A binder for the small ribosomal subunit protein uS10 faced a mixed chemical problem. The site was largely a stretch of exposed β-strands, where oily side chains lay among arginines, lysines and glutamates. A helical minibinder had to cover the oily groups while leaving the charged ones either a partner or access to water.

The target sequence was: MAAAPKDIEKPHVGDSASVHRIRITLTSRNVRSLENVCRDLINGAKNQNLRVKGPVRMPTKTLRITTRKTPCGEGSKTWDRFQMRIHKRIIDLHSPSEIVKKITSINIEPGVEVEVTIAN

The 89-residue starting binder was: GLSEEEIKERVREAREEMEDLLEWIEENAGSKNILARDFAAIARKIMEYGRKIPDPAQVLANFQRAIVFSKEFREFLIENREEFEAEAQ

Modelled complex:
């Protein structure tokens, strides 16, 4: 035997040969940016020959609040209304986490937040 | 119902709670998290309105609204982060 057996042992930590079910959760106030990032991630995953499911459209989170503006000492009461709509998409992959980290770290437009979850 | 001193104490407590929530959200906003930055700008404006209102009951109501609003956003951030942290183990 020319090669030492111990040269083939790798720590199982972060092994790129290990395939996981991975869920990418994307959130944004901007639907166009969100759809662009989803498209880029799906294309990137397909270029890596990964099986891809999604994007799944999750319910939009609406944060809404009406609050009292500063009243002048006299005069009419005024109110301000604030609203944030947070759109959410899910993409599921089967991939080594190293490849997903590479895909997700390059293609993200500003304003889109990406969370990566390893599911079983 | 509540005495003026009870309302002022509740305002003090609400102010402290809002400041803690905003600090937490700002630490999670980072320069690249525009979603959290947009949220924090809204929350700060609500707090500014509260500072200008002379009626302590109105100040309390504004802070209570801002607290509910901020807790909803914090829950959103925590939910995503906790799911990711569980996977990291």
């Amino acid at each position: 035997m020319a090669a030492a057996p111990k040269d083939i042992e790798k720590p199982h930590v972060g092994d790129s040969a290990s395939v996981h079910r991975i869920r990418i959760t994307l959130t944004s106030r901007n639907v166009r940016s969100l759809e662009n990032v989803c498209r880029d991630l799906i294309n990137g995953a397909k270029n890596q020959n990964l099986r891809v499911k999604g994007p799944v459209r999750m319910p939009t989170k609406t944060l809404r609040i009406t609050t009292r503006k500063t009243p002048c000492g006299e005069g009419s009461k005024t109110w301000d209304r604030f609203q944030m709509r947070i759109h959410k998409r899910i993409i599921d992959l089967h991939s080594p986490s190293e490849i997903v980290k590479k895909i997700t770290s390059i293609n993200i437009e500003p304003g889109v937040e990406v969370e990566v979850t390893i599911a079983n | 119902g509540l005495s003026e001193e009870e309302i002022k104490e509740r305002v003090r407590e609400a102010r402290e709670e809002m400041e803690d929530l905003l600090e937490w959200i700002e630490e999670n906003a980072g320069s690249k998290n525009i979603l959290a930055r947009d949220f924090a700008a809204i929350a700060r404006k609500i707090m500014e309105y509260g500072r200008k209102i002379p009626d302590p009951a109105q100040v309390l109501a504004n802070f209570q609204r801002a607290i509910v609003f901020s807790k909803e956003f914090r829950e959103f951030l925590i939910e995503n982060r906790e799911e990711f942290e569980a996977e990291a183990q």

All structures and outcomes here came from comparing computed models, and none was measured. Each variant was made by editing the running best binder, which at first was the starting design.

The first variant combined Leu35→Asp in helix 2 with Gln58→Tyr in helix 3. Leu35 had nestled among the target's Arg29, Met84, Ile86 and Glu113, while Gln58 only grazed its Arg68. The pair came out as probably looser than the running best and was dropped. The model could not place this binder reliably. A carboxylate beside two oily side chains and a glutamate was a plausible liability, though the tyrosine could have contributed.

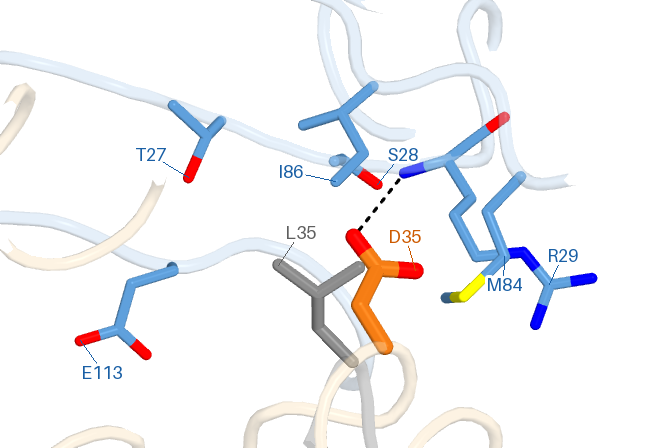
Leu35→Asp near the target's Arg29, Met84, Ile86 and Glu113, with the old side chain in gray, the new one in orange and target residues in blue. The close-ups each come from a single predicted structure, whose polar contacts are dashed; only those that persist from model to model count as bonds in the text.

Phe84→Ala removed a helix 3 ring that had just brushed the target's Thr117. With this edit included, the binder was expected to track the running best closely, and it was not kept. The alanine settled against the target's Thr117, and the binder's Lys52 reached the target's Pro71. The ring apparently added little in this pose.

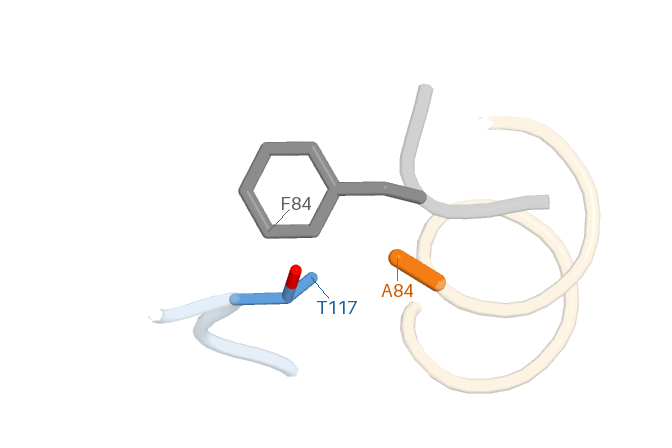
Phe84→Ala beside the target's Thr117, with the old binder laid onto the new pose.

Next came Ile42→Phe and Ile46→Val, a turn apart on helix 2. Both isoleucines had leaned on the target's Phe82, and Ile46 also met its Ile65 and Thr67. Predicted binding went down against the running best. No dependable pose emerged, but enlarging one side chain and trimming its neighbor may have spoiled the fit around the target's ring.

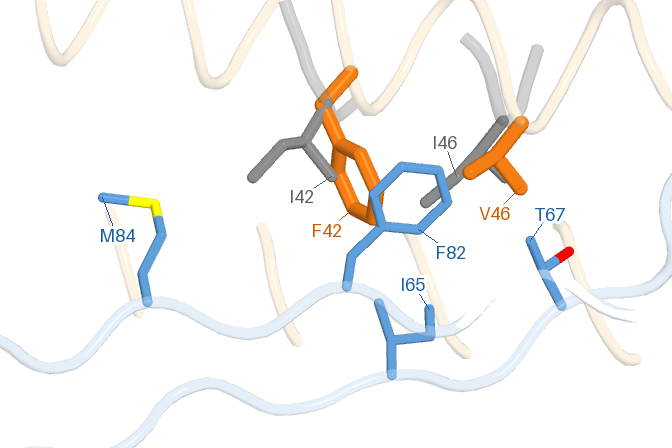
Ile42→Phe and Ile46→Val, laid onto the earlier design's pose, with the target's Ile65, Thr67, Phe82 and Met84.

Lys52→Thr shortened a residue at the end of helix 2 that had rested on the target's Thr70. Following the edit, the modelled complex was about equally stable, so the lysine stayed. The binder's Thr52 and Ile53 both touched the target's Pro71, which suggested an even trade of contacts along that loop.

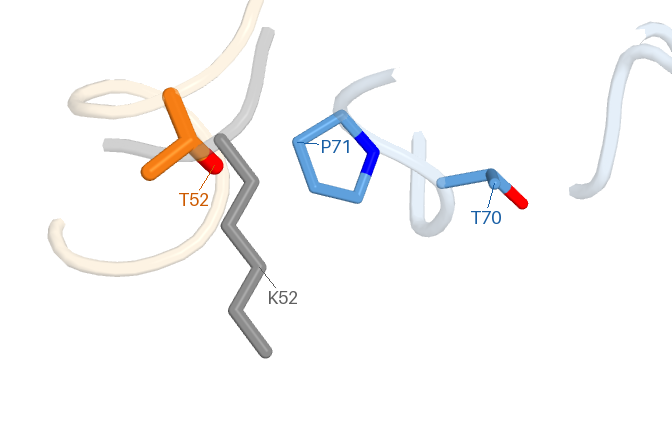
Lys52→Thr beside the target's Thr70 and Pro71.

Ile42→Tyr, made alone, returned to a helix 2 contact with the target's Phe82. This binder was predicted to bind more weakly, and its placement was uncertain. Both variants with a ring at position 42 had now lost ground, suggesting that the space suited a compact aliphatic side chain.

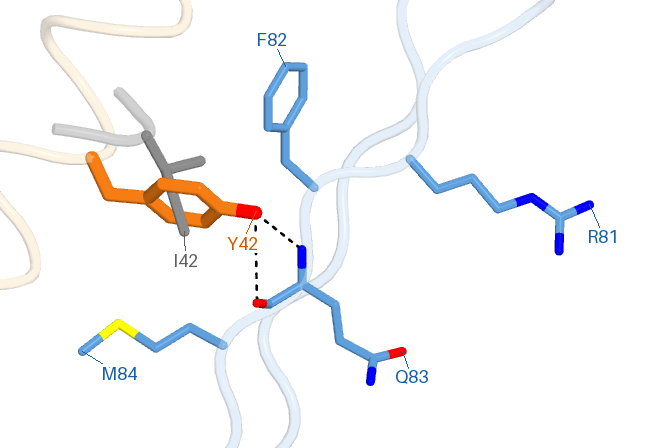
Ile42→Tyr with the target's Arg81, Phe82, Gln83 and Met84.

Another variant paired Ile53→Leu, in the loop after helix 2, with Phe73→His in helix 3. Ile53 had touched the target's Arg68, and Phe73 had covered its Leu63 and Ile86. The prediction flagged the pair as probably looser than the running best, without a trustworthy pose. A smaller, more polar histidine would likely cover those aliphatic residues less well, but its effect could not be separated from the loop edit.

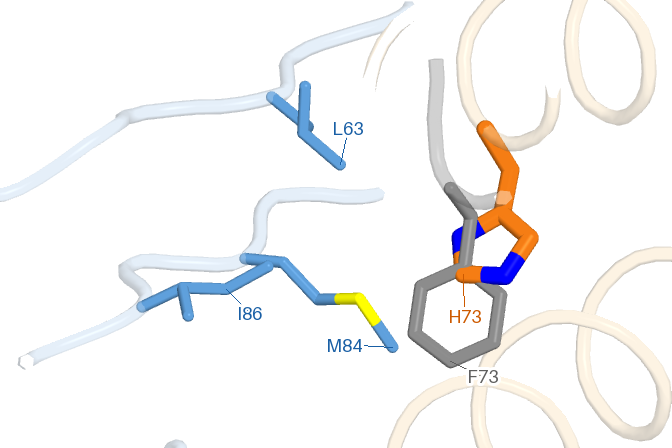
Phe73→His with the target's Leu63, Met84 and Ile86.

Asn62→Gln added one methylene to a helix 3 amide that had hydrogen-bonded to the target's Thr67 and the backbone of its Arg68. With glutamine in place, the binder was expected to outbind the running best by a wide margin, and the edit was carried forward. Gln62 kept only the bond to the target's Thr67. Elsewhere, the binder's Phe39 and Arg81 gained contacts with the target's Leu63 and Glu115 respectively, while the binder's Tyr49 left the target's Thr67. The longer reach may have let the helices sit better across the strands, even at the cost of a hydrogen bond.

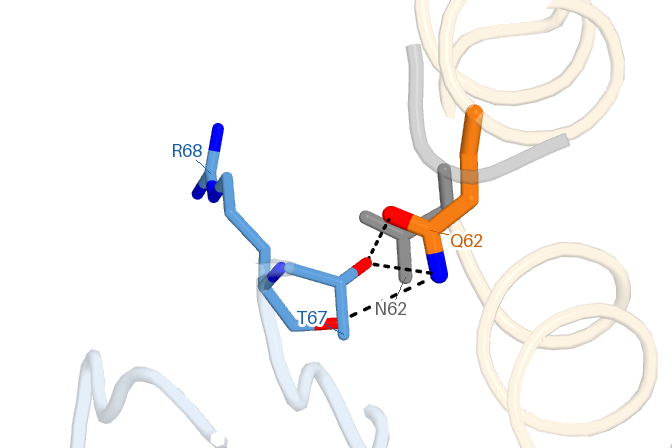
Asn62→Gln with the target's Thr67 and Arg68.

On that background came Ile46→Gln in helix 2 and Phe76→Trp in helix 3. Ile46 had lain against the target's Ile65 and Phe82, and Phe76 against its Thr27, Lys61 and Ile86. Computed binding fell below the running best. Trp76 kept the same partners, and the binder's Glu83 gained a salt bridge to the target's Lys88. However, the binder's Gln46 and Lys45 both lost the target's Phe82, and the binder's Tyr49 let go of the target's Asp80. Those losses along helix 2 pointed tentatively to the polar glutamine.

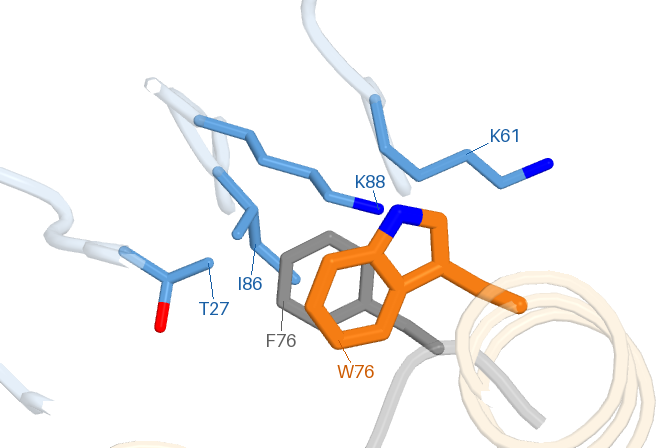
Phe76→Trp with the target's Thr27, Lys61, Ile86 and Lys88.

Ile46→Gly and Gln62→Asn removed the side chain lying on the target's Ile65 and Phe82 and shortened the amide bonded to its Thr67. The complex was predicted to be far less stable, and no clear pose was found. Undoing the glutamine probably explained part of this. Glycine may have added to it by leaving a cavity and making helix 2 more flexible.

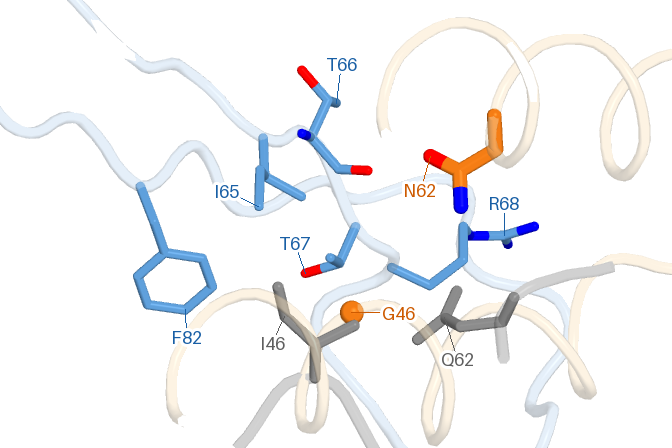
Ile46→Gly and Gln62→Asn with the target's Ile65, Thr67, Arg68 and Phe82.

Asn33→Lys, at the start of helix 2, was then combined with Phe84→Ala. Asn33 had touched the target's Glu113, and by now Phe84 lay against the target's Arg21, Arg23 and Ala119. Following these edits, the binder was predicted to bind more strongly and became the running best.

The pose shifted, leaving the binder's Ala84 just within reach of the target's Glu115 and Thr117. Lys33 hydrogen-bonded to the target's Glu113 through its backbone, so simple charge pairing was not the evident explanation. The binder's Ser31 bonded to the target's Glu115 and the binder's Lys32 met the target's Thr27, while the binder's Leu35 gave up some packing. The gain may have come from this reseating. Neither edit could claim it alone, since the alanine's earlier neutral result came from a different background.

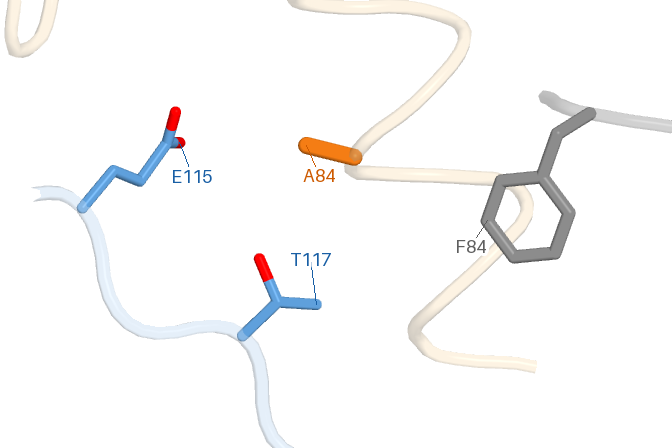
Phe84→Ala with the target's Glu115 and Thr117, the old binder laid onto the new pose.

Asn80→Glu and Glu87→Ala moved a negative charge along helix 3. Asn80 had hydrogen-bonded to the target's Lys88, while Glu87 had formed a salt bridge with its Arg23 and touched its Thr117. The variant was rated probably tighter than the running best, and both edits were kept. Glu80 made a salt bridge with the target's Lys88, Ala87 only skimmed the surface, and the binder's Phe73 gained the target's Met84. The new ion pair may have been better placed than the old one, though the edits were not tested separately.

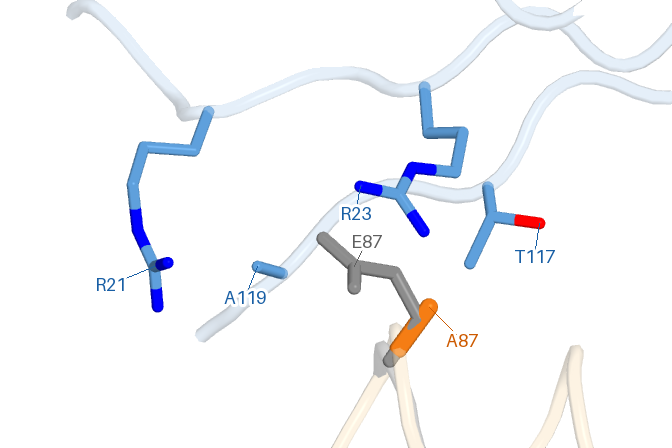
Glu87→Ala with the target's Arg21, Arg23, Thr117 and Ala119.

Pro54→Val changed a loop residue that by this stage had no lasting contact with the target. The binder was expected to stay level with the running best, and the proline remained. Valine found no steady partner either, which probably explained the indifference.

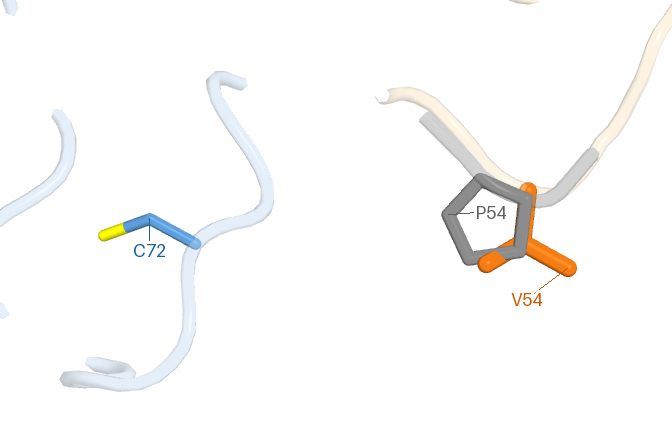
Pro54→Val with the target's Cys72.

Phe76→Trp reappeared, this time with Ala88→Ser at the tip of helix 3. Phe76 had rested on the target's Ile86, and Ala88 had lightly brushed the target's tail from Thr117 to Asn120. Predicted binding was flat against the running best, so neither edit was adopted. Trp76 added the target's Lys61 and Ser88 stayed peripheral, while contact with the target's Met84 passed from the binder's Phe73 to its Ile42. Tryptophan thus seemed tolerable, which strengthened the earlier suspicion of Gln46.

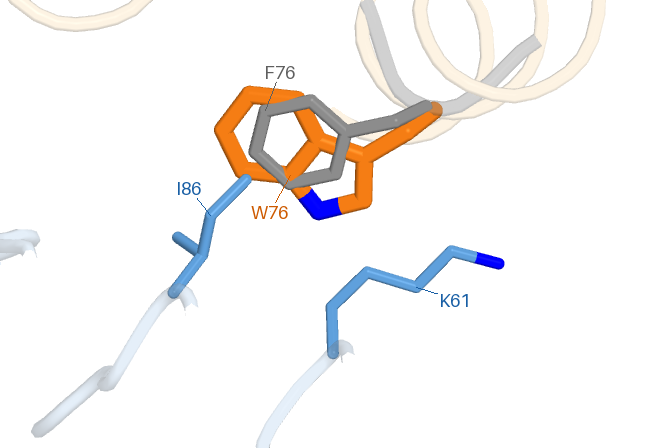
Phe76→Trp with the target's Lys61 and Ile86.

Lys32→Tyr was tried alongside Tyr49→Glu. From the loop before helix 2, Lys32 had touched the target's Thr27 and formed a salt bridge with its Glu115, while Tyr49, within the helix, had leaned on the target's Phe82. The modelled complex was much less stable. Tyr32 still reached the target's Thr27 but could not replace the salt bridge, and Glu49 held no lasting contact. Losing the charge pair, the aromatic packing or both could have accounted for the drop.

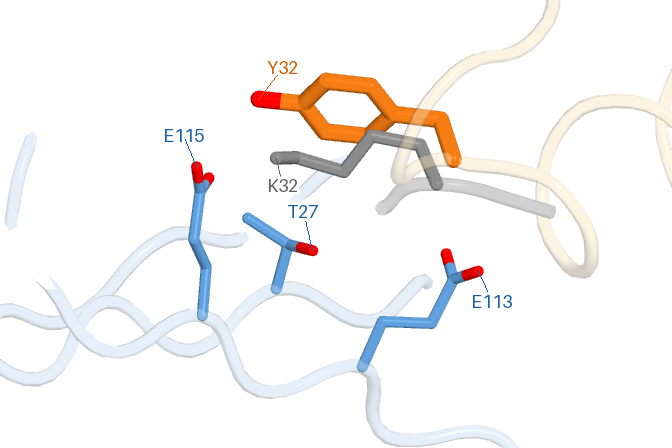
Lys32→Tyr with the target's Thr27, Glu113 and Glu115.

Pro54→Ile and Glu83→His altered the unengaged loop proline and a helix 3 glutamate that had formed a salt bridge with the target's Lys88. This binder was predicted to bind about as strongly as before and was set aside. Ile54 remained free, and His83 hydrogen-bonded to the same lysine. The binder's Ile46 also reached the target's Thr67, and the binder's Gln62 bonded to the backbone of the target's Arg68. These contacts may have offset the lost ion pair.

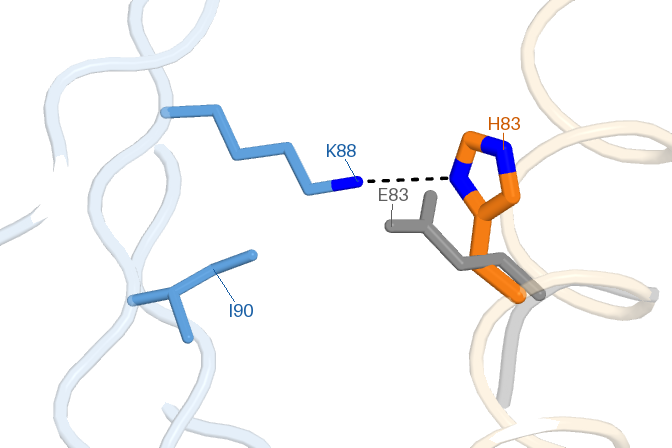
Glu83→His with the target's Lys88 and Ile90.

Ala84→Pro replaced the helix 3 alanine that had been grazing the target's Glu115 and Thr117. It came out as probably looser than the running best and was dropped. Pro84 had no persistent partner, and the binder's distant Gln62 lost its packing against the target's Thr67. Proline lacks the backbone NH that a helix uses for hydrogen bonding, so it may have distorted helix 3.

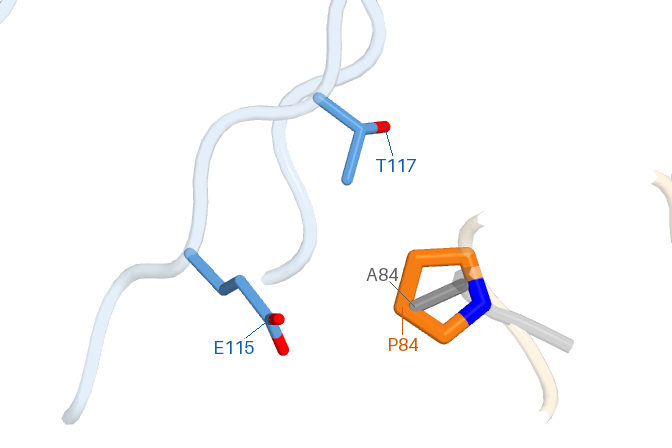
Ala84→Pro with the target's Glu115 and Thr117.

The best design overall carried Asn33→Lys, Asn62→Gln, Asn80→Glu, Phe84→Ala and Glu87→Ala. It had a confidently modelled interface and was predicted to bind far better than the start.

Its sequence was: GLSEEEIKERVREAREEMEDLLEWIEENAGSKKILARDFAAIARKIMEYGRKIPDPAQVLAQFQRAIVFSKEFREFLIEEREEAEAAAQ

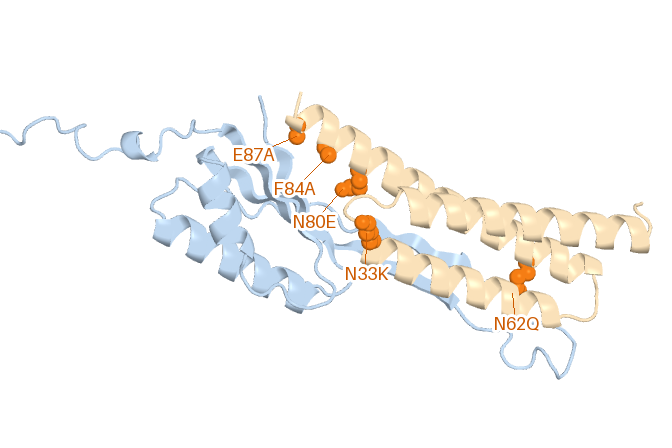
The final complex, with the target in pale blue, the binder in pale orange and side chains that differ from the start as orange spheres.

The predictions favored a hydrophobic face laid across the target's strands. On helix 2, Leu35 and Phe39 covered the area around the target's Met84, while aliphatic Ile42 and Ile46 joined aromatic Tyr49 around its Phe82. On helix 3, Phe69, Phe73 and Phe76 spanned the target's Leu63, Ile65 and Ile86. The clearest single preference was for glutamine over asparagine at binder position 62, beside the target's Thr67.

Around that core, the favored design matched the target's charges. It offered Lys32 and Ser31 to the target's Glu115, the backbone at the start of helix 2 to its Glu113, Asp38 to its Arg29, and Glu80 and Glu83 to its Lys88. Alanine sufficed at binder positions 84 and 87, and positions 52 and 54 tolerated the changes tried. The predictions argued against tyrosine at binder position 42 and proline at 84. Less certainly, because those edits came in pairs, they also discouraged making positions 35, 46, 49 or 73 smaller or more polar, or giving up the positive charge at 32.